Fitting a minibinder to the helices of TraM

The site on the relaxosome protein TraM from Legionellaceae is a largely helical surface where leucine, isoleucine and valine lie among polar and charged residues. A binder has to cover the greasy groups while compensating any polar group it takes out of water. All structures and binding outcomes here come from computation, not measurement.

Target sequence: MEITIDLGEDTIDSLNKISKIKGNAFSTAAAEMVSFGARIYLQSLEQSKEDSTTKLLLENSIRSNEILTELLHIVYDKNKSKIGAFDADTALALIERMVSNFRKGVS

Starting binder, 94 residues with three helices: DKLLKKLIAVVDELKAGLKALKGDPNVDQGAILKIAEKNLKLEKAIIDKLKAAVKDNPNAKKAKAILKDVEEVHLKNSLIVAINKERAEAKAAS

Every mutation is in the binder. Each mutant is made from the running best and compared with it, and its mutations carry forward only if it ranks better.

Q: What do Lys15Ile and Leu79Glu do together?

A: Lys15 in helix 1 rests against target Ile67, and Leu79 in helix 3 against target Ile95 and Met98. The mutant ranks worse. It cannot be placed reliably on the target. A carboxylate facing nonpolar residues is a plausible cost, but the two effects cannot be separated.

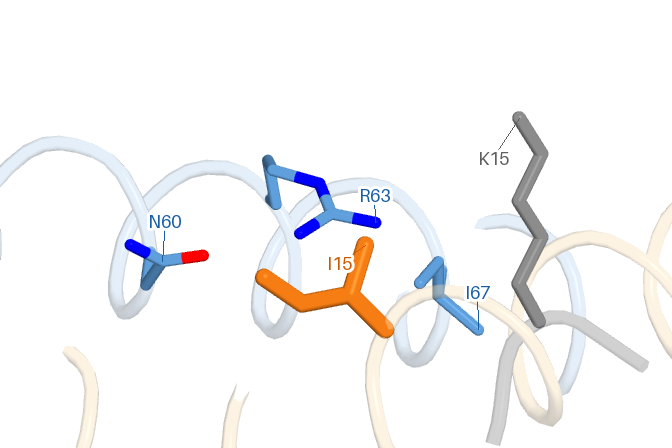
Lys15Ile laid onto the earlier pose, with the old side chain gray, the new one orange, and target Asn60, Arg63 and Ile67 blue. Throughout, dashed lines are the polar contacts of just the one model drawn; the text goes by what most predictions agree on, which may be fewer bonds.

Q: How does Val11Thr fare?

A: Val11 in helix 1 touches target Arg63. The mutation is predicted to be advantageous, and this mutant becomes the running best. Thr11 keeps that contact and hydrogen-bonds to target Asn60 and Ser64. Threonine probably suits this polar patch because it offers a hydroxyl on a valine-like frame.

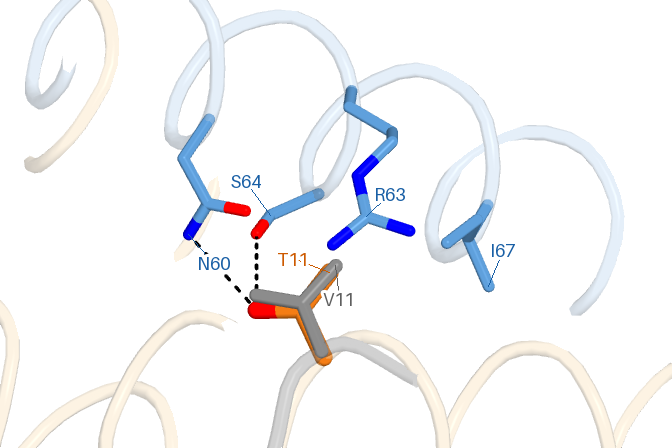
Val11Thr beside target Asn60, Arg63, Ser64 and Ile67.

Q: What about Asn77Tyr with Leu79Trp?

A: Asn77 in helix 3 hydrogen-bonds to the target backbone at Ser61 and Asn65, and to the latter's side chain. Binder Leu79 meets target Ile95 and Met98. The pair is predicted to be severely damaging. No dependable pose emerges; the rings may crowd the interface and disrupt the asparagine's bonds.

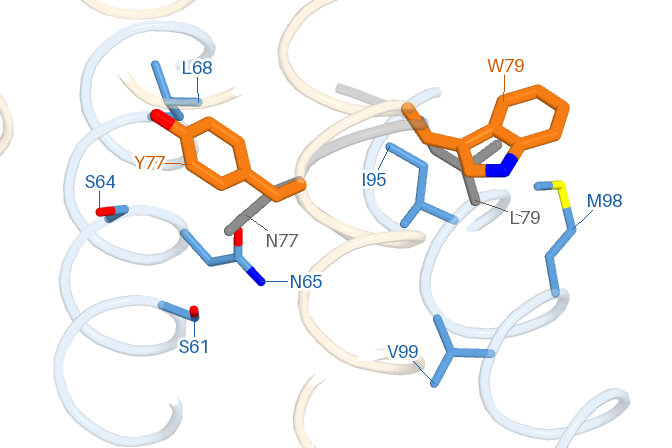
Asn77Tyr and Leu79Trp with target Ser61, Asn65, Ile95 and Met98.

Q: What follows from Glu43His and Leu75Val?

A: Glu43 in helix 2 hydrogen-bonds to target Ser61, while Leu75 in helix 3 covers target Val99 and Phe102. This mutant is expected to be a weaker binder. His43 retains the bond, but binder Val75 only grazes target Val99, which suggests that lost nonpolar contact contributes.

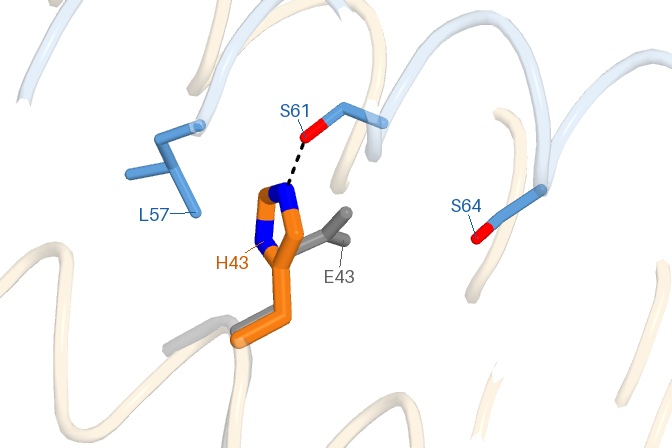
Glu43His near target Leu57, Ser61 and Ser64.

Q: How do Leu18Phe and Ala36Pro affect the complex?

A: Leu18 in helix 1 sits against target Ile67, Glu70 and Leu71, and Ala36 in helix 2 brushes target Leu68. The pair is predicted to destabilize the complex. The binder shifts, bringing Phe18 to target Lys55 and Leu58, and Pro36 to target Leu57 and Leu58. Either the ring's bulk or proline's strain on a helix could be responsible.

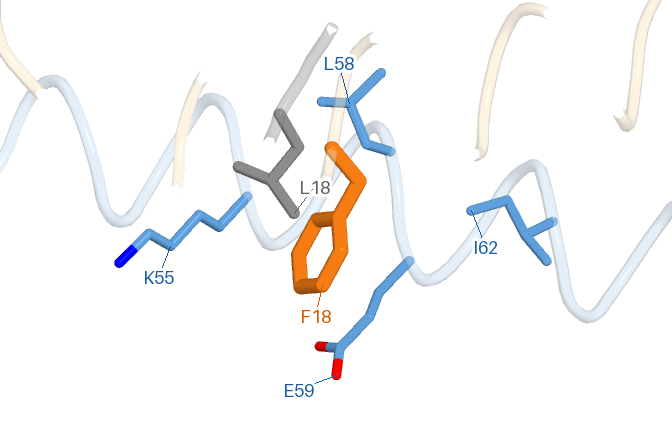
Leu18Phe by target Lys55 and Leu58, with the old binder laid onto the new pose.

Q: What does Leu14Ile change?

A: Leu14 in helix 1 contacts target Ile67 and Leu68. The mutation is predicted to weaken binding. In a shifted pose, Ile14 meets target Leu58, Ser61 and Ile62. The two side chains are equal in size, so branching nearer the backbone may fit the original spot poorly.

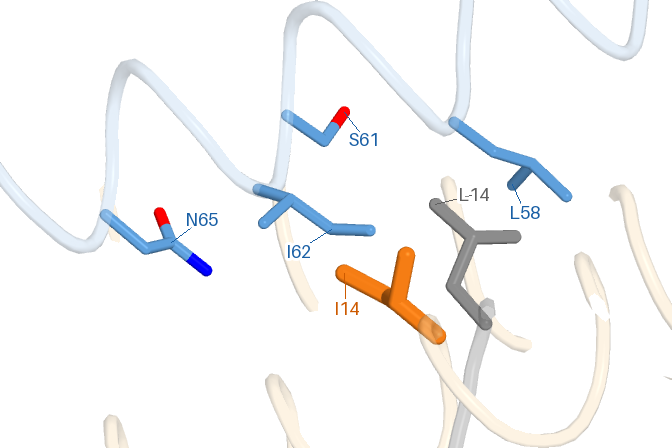
Leu14Ile by target Leu58, Ser61 and Ile62, with the old binder laid onto the new pose.

Q: How does Ile66Phe with Asn77Ile rank?

A: Ile66 in helix 3 leans on target Thr54 and Leu58, and binder Asn77 bonds to target Ser61 and Asn65. The mutant ranks worse. Its placement is uncertain. Isoleucine cannot make the amide's hydrogen bonds, a possible cause, although Phe66 may also matter.

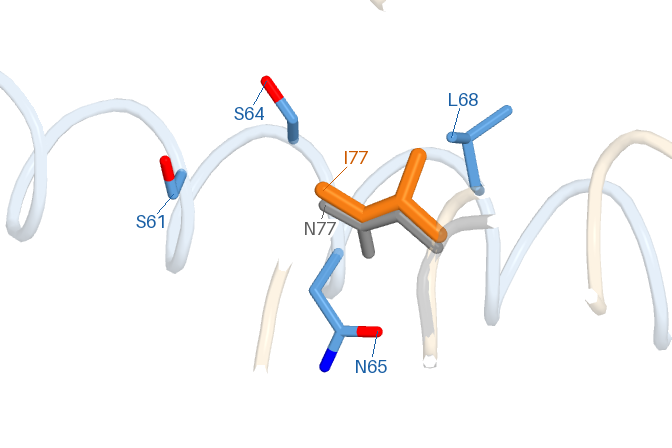
Asn77Ile among target Ser61, Ser64, Asn65 and Leu68.

Q: What does Leu18Phe do alone?

A: Leu18 again starts against target Ile67, Glu70 and Leu71. The mutation is predicted to be damaging. The pose shifts, with Phe18 reaching target Lys55, Leu58 and Glu59. This happens without the proline, so the ring itself seems a poor fit for leucine's place.

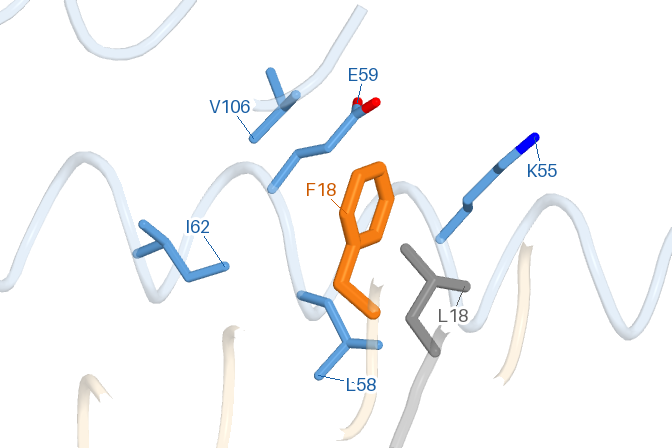
Leu18Phe by target Lys55, Leu58 and Glu59, with the old binder laid onto the new pose.

Q: What comes of Gln29Phe and Arg87Ile?

A: Gln29 in helix 2 and Arg87 in helix 3 both skim target Val75, and the arginine also brushes target Lys80. The mutant ranks far better and becomes the running best. With a shift in pose, Phe29 covers target Leu71 and Val75, while Ile87 meets target Val75 and Tyr76. Burying this nonpolar patch probably explains the gain, though neither mutation can claim it alone.

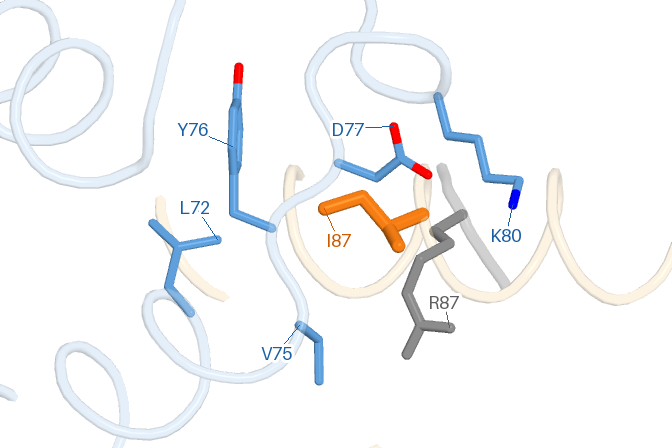
Arg87Ile near target Val75, Tyr76 and Lys80.

Q: What is the effect of Ile46Glu?

A: Ile46 in helix 2 lies against target Leu57. The mutant is expected to be a much weaker binder. It adopts a different pose, with Glu46 by target Leu68, plausibly because the original arrangement would bury a charge against leucine.

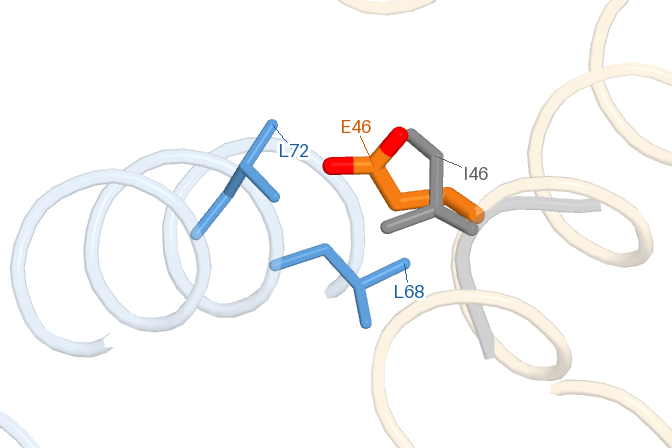
Ile46Glu by target Leu68 and Leu72, with the old binder laid onto the new pose.

Q: How do Leu75Glu and Ile87Gln fare?

A: Binder Leu75 covers target Val99 and Phe102, and binder Ile87 covers target Val75 and Tyr76. The pair is predicted to destabilize the complex greatly. The binder sits differently, with Glu75 just reaching target Lys17 and Ile21, and Gln87 on target Ser44. Making both side chains polar likely removes hydrophobic support for the earlier pose.

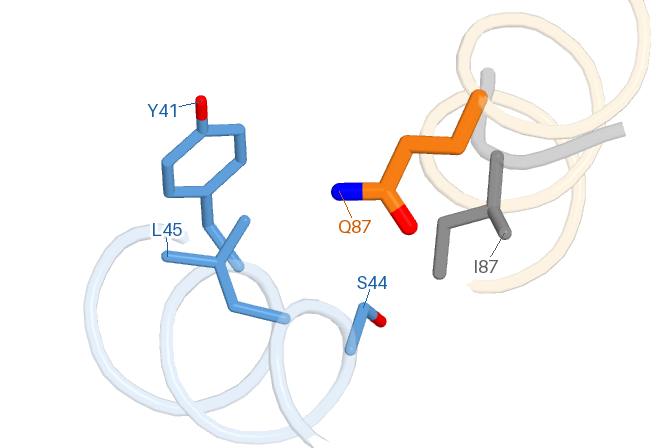
Ile87Gln by target Tyr41, Ser44 and Leu45, with the old binder laid onto the new pose.

Q: What happens with Asn84Trp?

A: Asn84 in helix 3 touches target Leu72. The mutation is predicted to be tolerated, ranking about the same, and is not kept. Trp84 spreads over target Leu68, Leu71 and Val75. The contacts do not explain why this brings no gain.

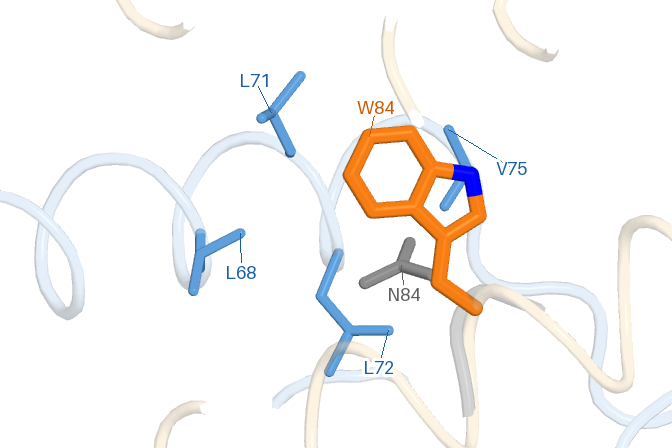
Asn84Trp with target Leu68, Leu71, Leu72 and Val75.

Q: And Phe29Gln with Ala88Ile?

A: Phe29 covers target Leu71 and Val75, whereas Ala88 in helix 3 has no lasting target contact. The pair is predicted to strengthen binding, giving a new running best. Gln29 only grazes target Val75, but Ile88 now rests on that valine, and binder Lys91 hydrogen-bonds to its backbone. These contacts may outweigh losing the ring, which is dispensable in this setting.

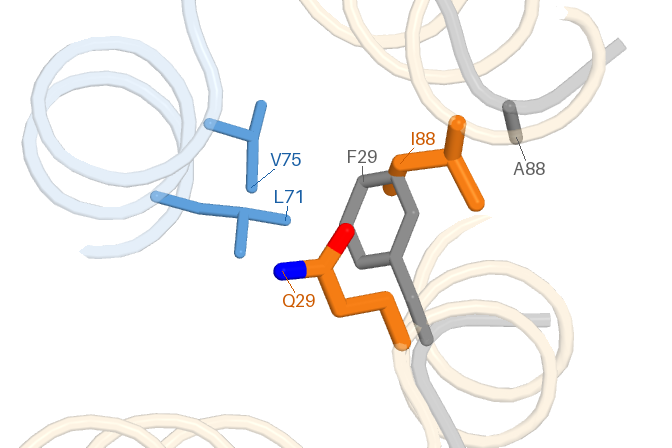
Phe29Gln and Ala88Ile beside target Leu71 and Val75.

Q: How does Leu18Val compare?

A: Leu18 still contacts target Ile67, Glu70 and Leu71. The mutant ranks about level, so leucine stays. Val18 reaches the same residues, suggesting that this spot accepts a smaller aliphatic group more readily than a ring.

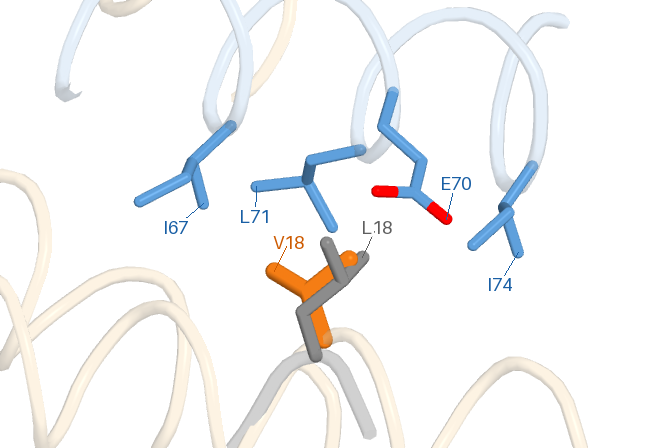
Leu18Val with target Ile67, Glu70, Leu71 and Ile74.

Q: What do Lys15Ala and Asn84Leu bring?

A: Lys15 touches target Ile67, and Asn84 now touches target Leu71 and Leu72. Predicted binding is essentially unchanged, and neither mutation is kept. Ala15 holds its contact and Leu84 adds target Val75. The lysine's charge appears unnecessary, unless the two effects cancel.

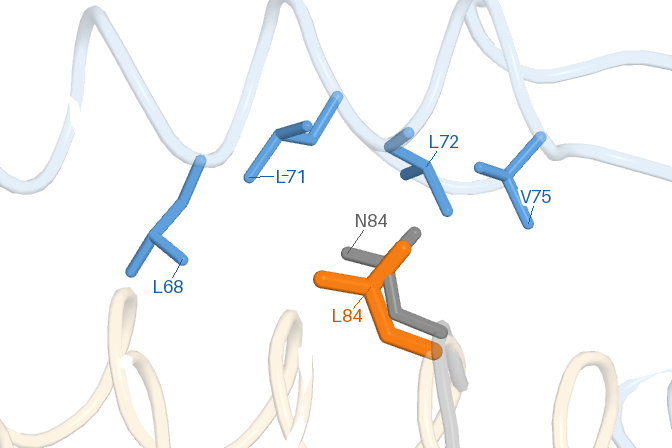
Asn84Leu near target Leu68, Leu71, Leu72 and Val75.

Q: What if Ala36Met accompanies Asn84Leu?

A: Ala36 lightly contacts target Leu68, while Asn84 meets target Leu71 and Leu72. The pair is predicted to be tolerated without benefit, so the running best stands. Met36 settles on target Leu68 and Leu84 reaches target Val75, but binder Ile88 loses that valine, perhaps offsetting the gains.

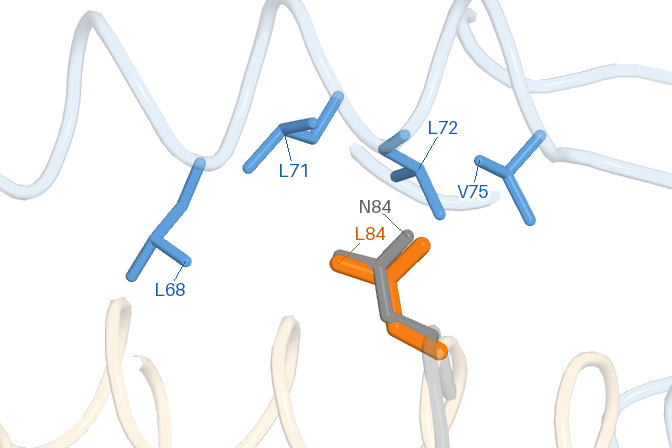
Asn84Leu alongside target Leu68, Leu71, Leu72 and Val75.

Q: Where does Leu7Tyr with Asn59Ser rank?

A: Leu7 in helix 1 skims target Leu57 and Asn60, and Asn59 in a binder loop makes a backbone hydrogen bond to target Gln47. The mutant ranks about the same and is not kept. Tyr7 meets the leucine's neighbors more fully and bonds to the backbone of target Ser61, while Ser59 preserves the loop's bond. Losses elsewhere, including binder Asn77's bond to the backbone of target Asn65, may balance this.

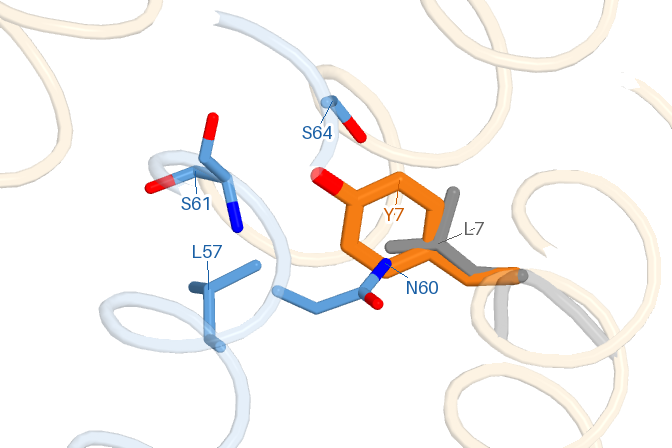
Leu7Tyr beside target Leu57, Asn60, Ser61 and Ser64.

The best design overall carries Val11Thr, Arg87Ile and Ala88Ile. It ranks far better than the start, and its interface is predicted with confidence.

Final sequence: DKLLKKLIAVTDELKAGLKALKGDPNVDQGAILKIAEKNLKLEKAIIDKLKAAVKDNPNAKKAKAILKDVEEVHLKNSLIVAINKEIIEAKAAS

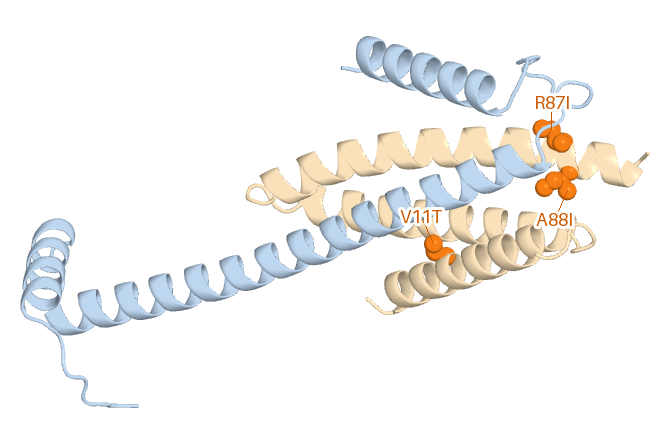
The final complex, with the target pale blue, the binder pale orange, and side chains that differ from the start as orange spheres.

The predictions favor a binder with aliphatic side chains over the target's nonpolar patches: leucine at 14, leucine or valine at 18, isoleucine at 46, and isoleucines at 87 and 88 around target Val75. Leucines at 75 and 79 also appear useful, though like 87 and 88 they are tested only in paired mutations. On the polar stretch, the predictions favor threonine at 11, bonded to target Asn60 and Ser64, and probably asparagine at 77, bonded to target Ser61 and Asn65.

Binder position 84 accepts larger hydrophobic groups without predicted gain. The changes to avoid are a ring at 18, isoleucine at 14 and a negative charge at 46, and probably also charge at 75 or 79 and loss of the amide at 77.